Substitutions in a nanobody against an adenylate/guanylate cyclase domain-containing protein

The target was a bacterial adenylate/guanylate cyclase domain-containing protein: MESRYQLCQRYLSPAVIERLPEDPHELKLGGQRQEITSLFADIRGFGDFSQQHDPETLVEVLNQYLAVGAEAVLAEEGTLDKFMGDAVVAFFNAPLPQADHVLRAVRAALKIREGVALLHERLPPAHRLAYGVGISIGDAVVGNVGTAKQMDYTAIGPSVNLARRLQEAAGPGQILLAQEAYQRVRERVEARPLPPMKVKGFSEPITVYELLGLR

The starting nanobody, numbered sequentially rather than by an antibody scheme, was: AVQLQASGGGFVQPGGSLRLSCAASGFTFGLLRMGWFRQAPGKEREFVSAIFIVLGNQYYADSVKGRFTISRDNSKNTVYLQMNSLRAEDTATYYCAATTVVINIFGDNYDYWGQGTQVTVSS

Structure prediction before any mutation:
């Protein structure tokens, strides 16, 4: 029996798929406004790396880093939105609610950093890259977007864009939290404030925290 | 060429245990995921378990959760499937598989497949 869960398997963890209702109409997949935590992870310096290596090597190295990103998100039962070139885009608290969705994103980001370190032990120095990560929380519209032949389950909203902007500002191995995300997990994480940051789309500098680890 | 050598199958009584091994060789870059599938006569091949090599994330089919444990030894490029509390329904040919690309966890589109090893559980 082919269920709509087959369409979701690429983007959801097995544990989440098992908890989904069998009737697709019981699952609110189409265009729902809800609070989510968004995570963007992107390989720092990939542009320069891609110019220095042949396409076969590039694809093989890229696949290893994307797998670390994807597996870290899925291990925390997150939703893998898409790969955007060398970036992993994910969110939490949809399609199924998760009371601890900010902490899950934090743990996923830390798993990415751990996975990269483990991957480096198996790679020559020239292939040792690192992710920059951005995390934000806020309301978003979550659902299927696209055409009748190519639908993506994704999230759209200002907080999603903020996670992307934080990721763009993050250095190699750096994990940045929007203030609102930090506040939700402040008792569970070790983090430090950074100088206020100018972010595209915000008129005033915003408060950002660098995640250092779990308490 | 990537080679997968599976071993450890055999005959066992219900309630018994077996440990399968799958050693991988002949790859240029590290494998991303290794897994086990099984096929009983007259049935389709089904997912059993998989492990993500880098982080060690483990995945199991519902039918084997709590009874089977997958593990890895990255220094030997080998994965193991410890099968406890075996049942007649576990009788099948078990196949090791591996991939170097991101794929669906439950899917059987792995790039490389080993020879099967027979597991027979009978009273």
């Amino acid at each position: 029996m082919e269920s709509r869960y087959q369409l979701c398997q690429r983007y959801l963890s097995p544990a989440v798929i098992e908890r989904l209702p069998e009737d697709p109409h019981e699952l609110k997949l189409g265009g729902q406004r809800q609070e989510i935590t968004s995570l963007f992870a992107d390989i720092r310096g990939f542009g320069d790396f891609s110019q220095q290596h042949d396409p076969e090597t590039l694809v093989e190295v890229l696949n290893q880093y994307l797998a670390v990103g994807a597996e870290a998100v899925l291990a925390e039962e997150g939703t893998l939105d898409k790969f955007m070139g060398d970036a992993v885009v994910a969110f939490f608290n949809a399609p199924l609610p998760q009371a601890d969705h900010v902490l899950r994103a934090v743990r996923a980001a830390l798993k990415i950093r751990e996975g990269v370190a483990l991957l480096h032990e198996r790679l020559p120095p020239a292939h040792r890259l690192a992710y920059g990560v951005g995390i934000s929380i806020g309301d978003a519209v979550v659902g299927n977007v696209g055409t009748a032949k190519q639908m993506d389950y994704t999230a759209i909203g200002p907080s999603v864009n903020l996670a992307r902007r934080l990721q763009e500002a993050a250095g190699p191995g750096q994990i940045l939290l929007a203030q609102e995300a930090y506040q939700r997990v402040r008792e569970r994480v070790e983090a430090r404030p950074l100088p206020p940051m100018k972010v595209k789309g915000f008129s005033e500098p915003i408060t950002v925290y660098e995640l250092l680890g779990l308490r | 060429a990537v080679q997968l050598q599976a071993s450890g199958g055999g005959f066992v009584q219900p309630g018994g245990s077996l440990r399968l091994s799958c050693a991988a060789s002949g790859f240029t870059f590290g494998l991303l995921r290794m897994g086990w599938f099984r096929q009983a006569p007259g049935k389709e091949r089904e997912f059993v378990s998989a492990i993500f090599i880098v982080l060690g994330n483990q995945y199991y089919a519902d039918s084997v959760k709590g009874r089977f444990t997958i593990s890895r030894d990255n220094s030997k490029n080998t994965v193991y499937l410890q099968m406890n509390s075996l049942r007649a329904e576990d009788t099948a040919t078990y196949y090791c598989a591996a991939t170097t690309v991101v794929i669906n966890i439950f899917g059987d589109n792995y790039d490389y497949w080993g020879q099967g090893t027979q597991v027979t559980v009978s009273s």

All structures were predicted, and every change in binding was computed from them rather than measured.

In the first step, L31Q+V54I left predicted affinity about the same and was not kept. Binder residue 31, in CDR1, only grazed target Arg122 as either leucine or glutamine. In CDR2, the larger Ile54 stayed against target Gly115 but exchanged Val68 for Arg122.

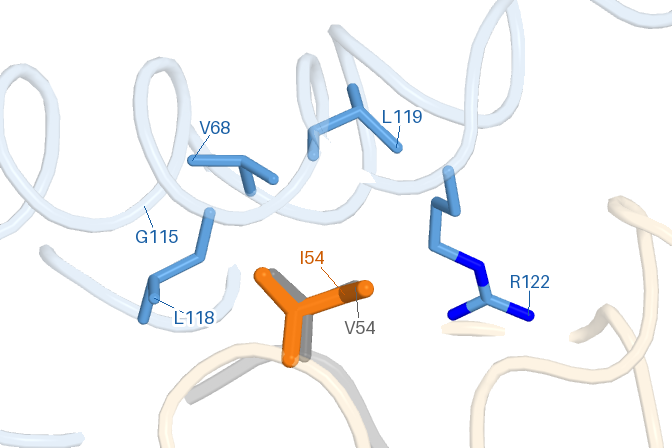
V54I, with the old side chain gray, the new one orange, and target residues including Val68, Gly115 and Arg122 blue. In every panel, a dashed line is a polar contact in that particular model; the text goes by what most predictions agree on, which may be fewer bonds.

With F52W, the design ranked higher and became the best design so far. In CDR2, Phe52 had rested on target Ala67, Val68 and Glu71, whereas Trp52 lay against Glu71 and Leu74. The backbones of binder Leu55 and Gly56 gained hydrogen bonds to Glu71, suggesting that the larger ring settled the loop around this carboxylate.

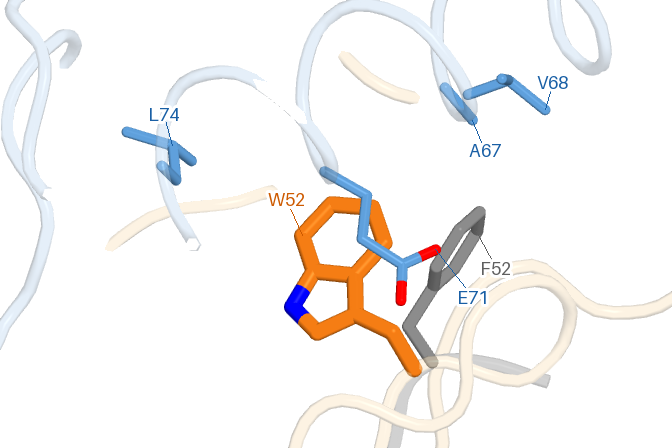
F52W beside target Ala67, Val68, Glu71 and Leu74.

G30I+V54I was predicted to bind more weakly and was dropped. Binder Gly30 had only brushed target Gln64, while Ile30 pressed against Arg122. Since Ile54 kept the partners of valine, the likelier cost was a branched side chain where CDR1 may have needed glycine's flexibility.

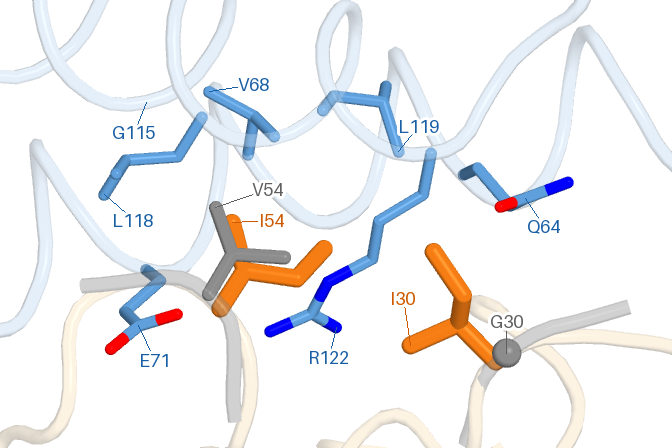
G30I+V54I near target Gln64, Val68, Gly115 and Arg122.

F29L+L32T+L55F ranked far lower. Binder Leu29 left target Glu60 and His127 for Gln64 and Leu123, and Thr32 exchanged Gln64 for Asn63. With phenylalanine at binder position 55, both it and Gly56 lost their backbone hydrogen bonds to target Glu71. This was a plausible cost, although no substitution was isolated.

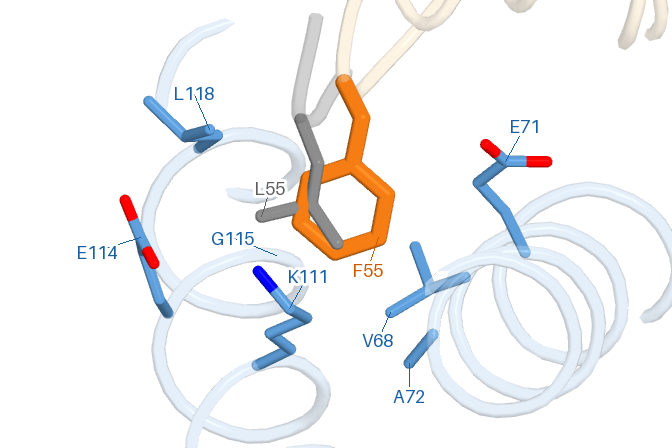
L55F among target Val68, Glu71, Ala72, Lys111 and Gly115.

V54I+N57T made little difference to the score and was not carried forward. Binder Thr57 preserved asparagine's hydrogen bonding to target Glu71 and also reached Ala75, perhaps through its methyl group. The contacts of binder residue 54 were unchanged.

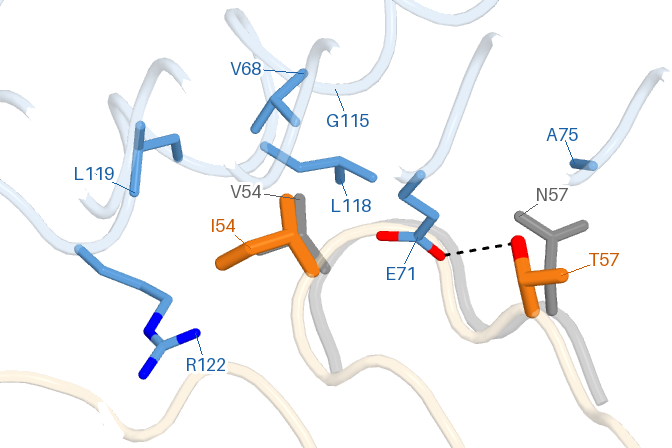
V54I+N57T with target Val68, Glu71, Ala75 and Gly115.

For F29M+G30K+L32F, predicted affinity was much lower. The nanobody could not be placed reliably, so no new contacts could explain the result. Binder Phe29 had lain against target Glu60 and His127, and Leu32 against Gln64 and Ala67; replacing both along with the glycine may have spoiled the fit of CDR1.

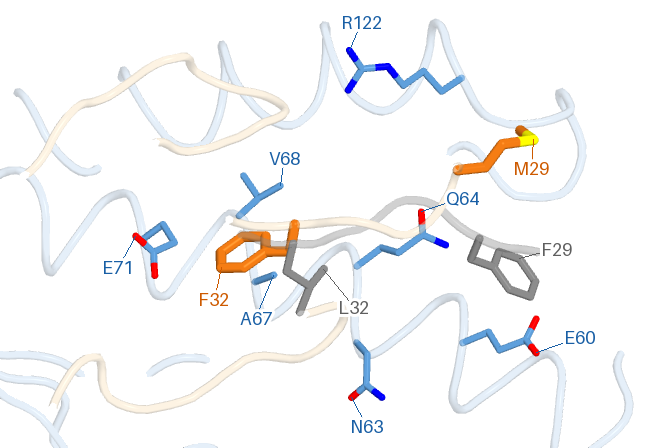
F29M+L32F near target Glu60, Asn63, Gln64 and Ala67.

I53N+I105L+F106V ranked level with the best design so far, which was retained. Binder residue 53 remained peripheral. In CDR3, Leu105 gained packing against target Ala67, while the smaller Val106 kept Arg10 and Tyr11 but lost Leu74, changes that may have offset each other.

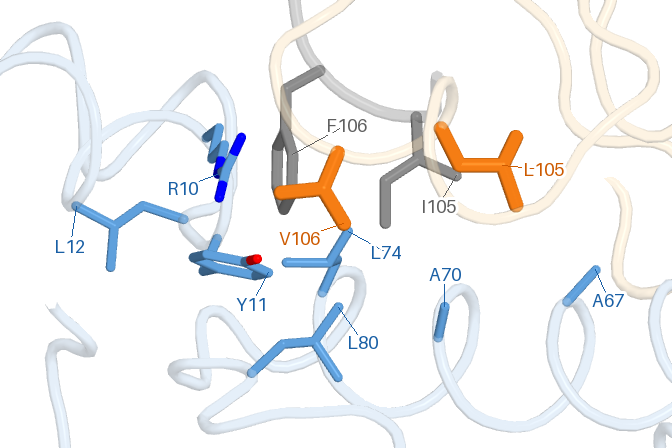
I105L+F106V with target Arg10, Tyr11, Ala67 and Leu74.

F29Y+V54I+F106Y was predicted to bind about equally well and was set aside. Binder Tyr29 added target Val61, Gln64 and Leu123 to phenylalanine's partners. Binder Tyr106 moved from target Arg10, Tyr11 and Leu74 to Gln9, Ser13 and Pro14, so wider coverage in CDR1 came with a rearrangement in CDR3.

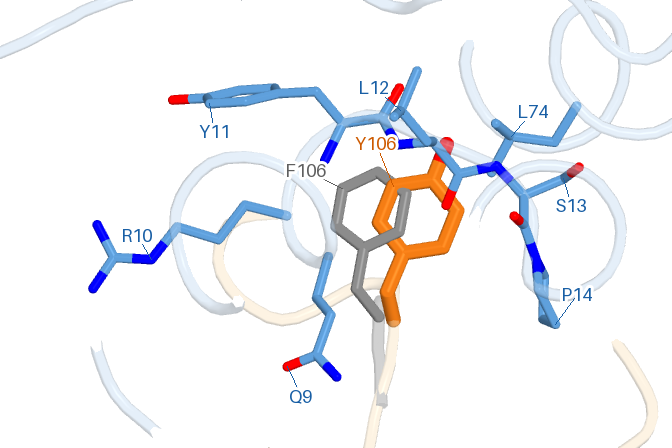
F106Y beside target Gln9, Arg10, Tyr11, Ser13 and Pro14.

V54I alone left the ranking essentially unchanged and was not adopted. Either side chain sat against target Val68 and Gly115, so the extra carbon found no new partner. This pointed to G30I as the liability in the earlier pairing.

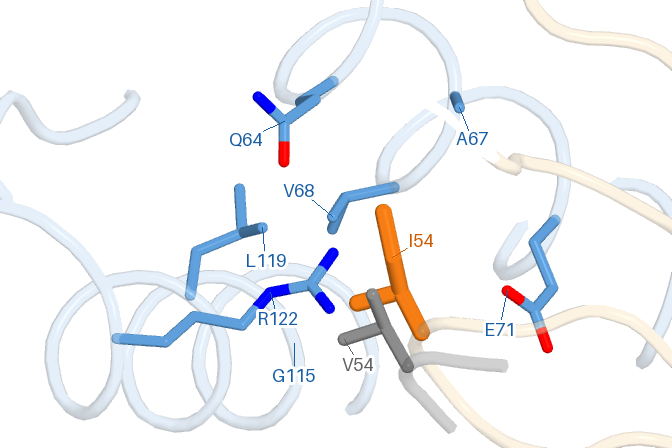
V54I among target Val68, Gly115, Leu119 and Arg122.

G56H+Y59V+F106W was far inferior by the score. Binder His56 lacked glycine's backbone hydrogen bond to target Glu71, possibly because the CDR2 turn could not accommodate a side chain. Binder residue 59 stayed marginal, and Trp106 bonded to the backbone of target Gln9 but gave up Arg10 and Tyr11. These effects could not be separated.

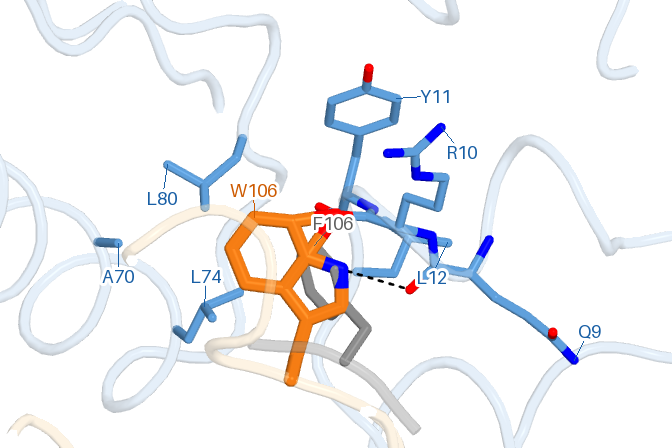
F106W with target Gln9, Arg10, Tyr11 and Leu74.

F29Y+N57T was predicted to bind more tightly, and both substitutions joined F52W in the best design so far. Binder Tyr29 spread across target Glu60, Val61, Gln64, Leu123 and His127, a mixed surface suited to a ring with a polar tip. Binder Thr57 held target Glu71 and added Ala75. Each substitution had made these contacts in an earlier neutral combination, so neither could be credited alone.

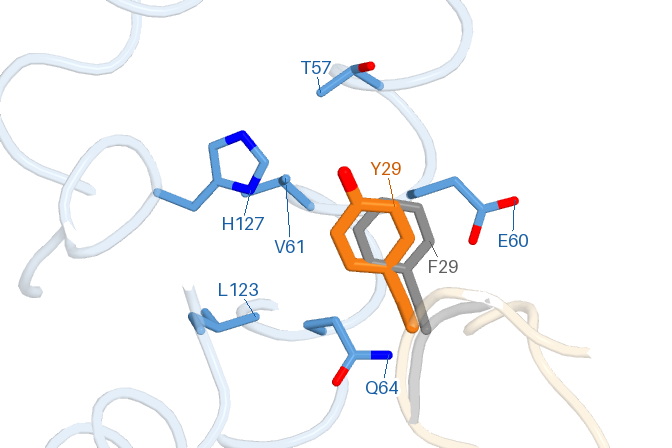
F29Y among target Glu60, Val61, Gln64, Leu123 and His127.

On this new background, L31P+V54I ranked about the same and was not kept. Binder Pro31 grazed target Arg122, Ile54 traded Leu118 for Leu119 and Arg122, and binder Tyr29 gained a backbone hydrogen bond with Arg122. Meanwhile, binder Phe106 lost target Gln9.

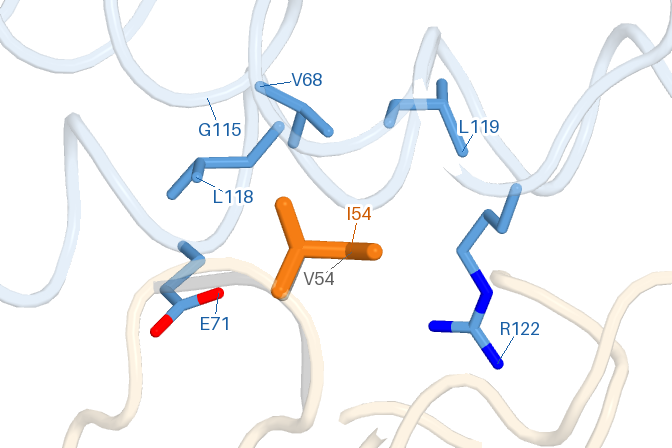
V54I beside target Val68, Leu118, Leu119 and Arg122.

G56N+T57K+F106V gave much lower predicted affinity. Binder Asn56 and Lys57 made no lasting contact, forfeiting the hydrogen bonds their predecessors had formed with target Glu71. Binder Val106 still met target Arg10, Tyr11 and Leu74 and had been tolerated before, which made the CDR2 substitutions the likelier cause.

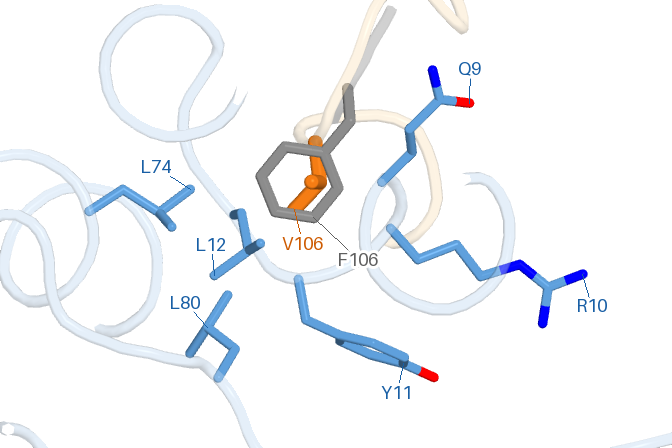
F106V near target Gln9, Arg10, Tyr11, Leu74 and Leu80.

T100V was roughly equivalent by the score, and threonine was retained. This CDR3 residue only skirted target Asn63 in either form, so exchanging a hydroxyl for a methyl probably had little to act on.

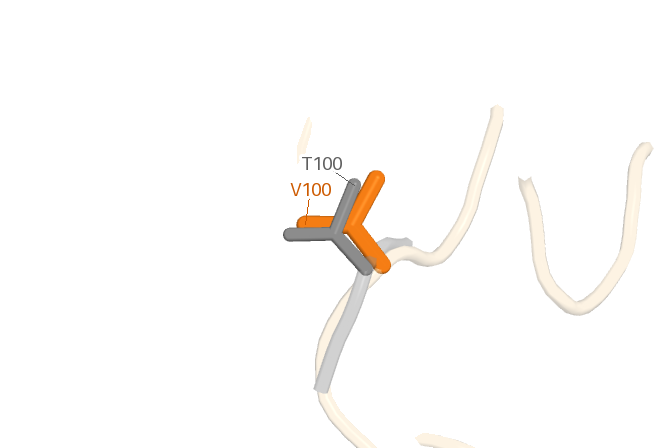
T100V, with no target residue near enough to be drawn.

After L32I+V54I+I103G, predicted affinity was similar, and the best design so far stood. Binder Ile32 kept target Ala67 but lost Asn63 and Gln64, suggesting that a hydrophobic contact with the alanine sufficed. Binder Ile54 had the same partners as valine, and residue 103 had no stable contact before or after.

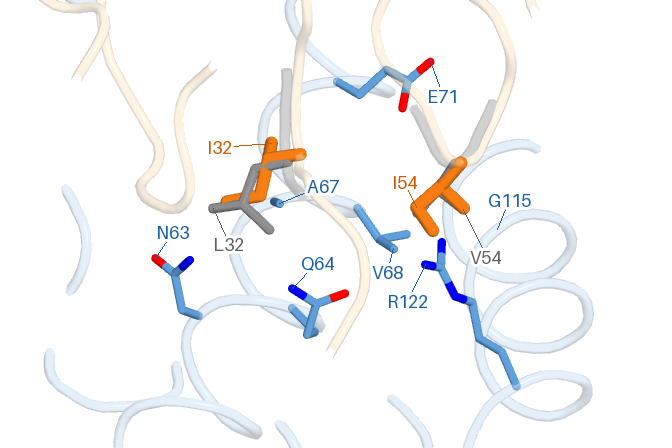
L32I+V54I with target Asn63, Gln64, Ala67, Val68 and Gly115.

L32N+L55Y+F106E ranked far lower, and no dependable binding geometry emerged. Hydrophobic binder residues that had covered target Ala67, Gly115 and Leu74, respectively, all became more polar. Lost nonpolar packing was a reasonable explanation, but there were no new contacts against which to check it.

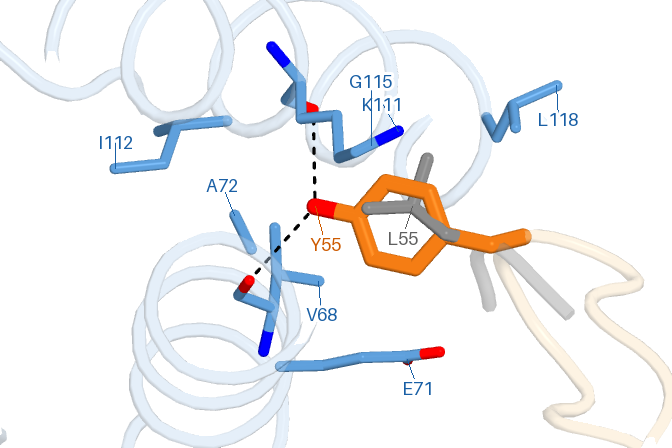
L55Y among target Glu71, Ala72, Lys111 and Gly115.

L31P+R33A+V54I was superior by the score and was adopted. Binder Ile54 lay against target Val68, Gly115, Leu118, Leu119 and Arg122, while Pro31 only brushed Arg122. Backbone hydrogen bonds appeared from binder Tyr29 to target Arg122 and from binder Thr100, in place of Val102, to target Asn63. Because L31P+V54I had been neutral on the same background, R33A made the difference, at least in their company. Arg33 had formed a salt bridge with target Glu71 at the start, but by now neither it nor Ala33 held a steady contact. The benefit was therefore probably indirect, perhaps through room for the loops to settle.

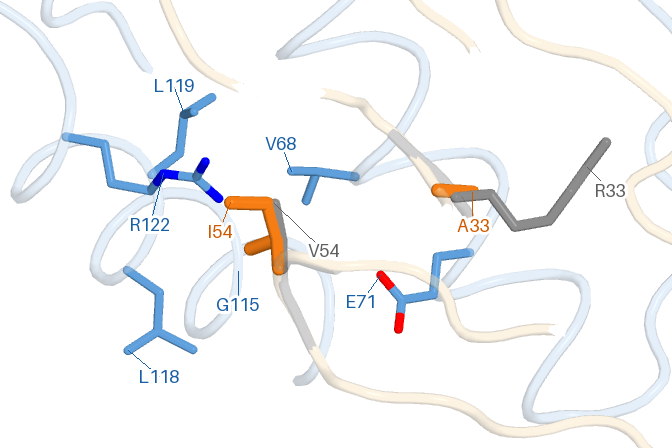
R33A+V54I with target Val68, Glu71, Leu118, Leu119 and Arg122.

The best design overall carried F29Y+L31P+R33A+F52W+V54I+N57T and ranked far higher than the starting nanobody, with a confidently predicted interface. Its sequence was: AVQLQASGGGFVQPGGSLRLSCAASGFTYGPLAMGWFRQAPGKEREFVSAIWIILGTQYYADSVKGRFTISRDNSKNTVYLQMNSLRAEDTATYYCAATTVVINIFGDNYDYWGQGTQVTVSS

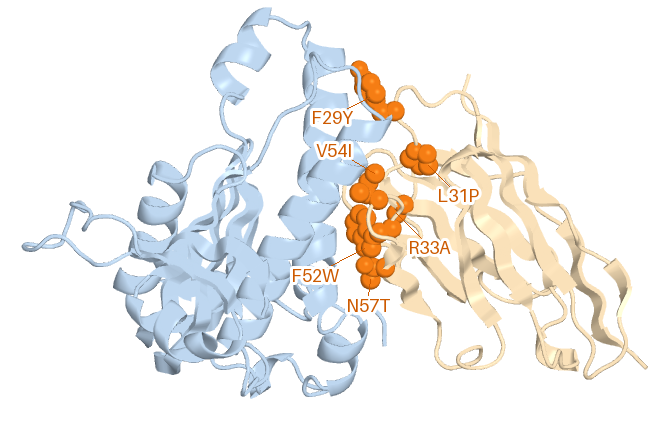
The whole final complex, with the target pale blue, the binder pale orange and the substituted side chains as orange spheres.

Taken together, the predictions favored a binder that surrounded target Glu71 with CDR2 hydrogen bonds and covered the neighboring helices with nonpolar side chains. In CDR2, this meant tryptophan at 52, valine or isoleucine at 54, leucine at 55, glycine at 56 and a small polar residue such as threonine at 57. In CDR1, they favored an aromatic ring at 29, with tyrosine preferred alongside Thr57, then glycine at 30, leucine or isoleucine at 32, and alanine at 33 alongside Pro31 and Ile54. In CDR3, Val102 covered target Leu66, Ala67 and Phe83, while Asn104 and Phe106 engaged the target's N-terminal segment; position 106 tolerated valine or tyrosine in some combinations.

The predictions disfavored designs that replaced binder Gly30 or Gly56, put an aromatic ring at 55 or lysine at 57, or made position 32 polar or aromatic. These substitutions were tried only in combinations, so their individual costs remained uncertain. The most consistent warning was that every large predicted loss with an interpretable structure involved broken hydrogen bonds between CDR2 and target Glu71.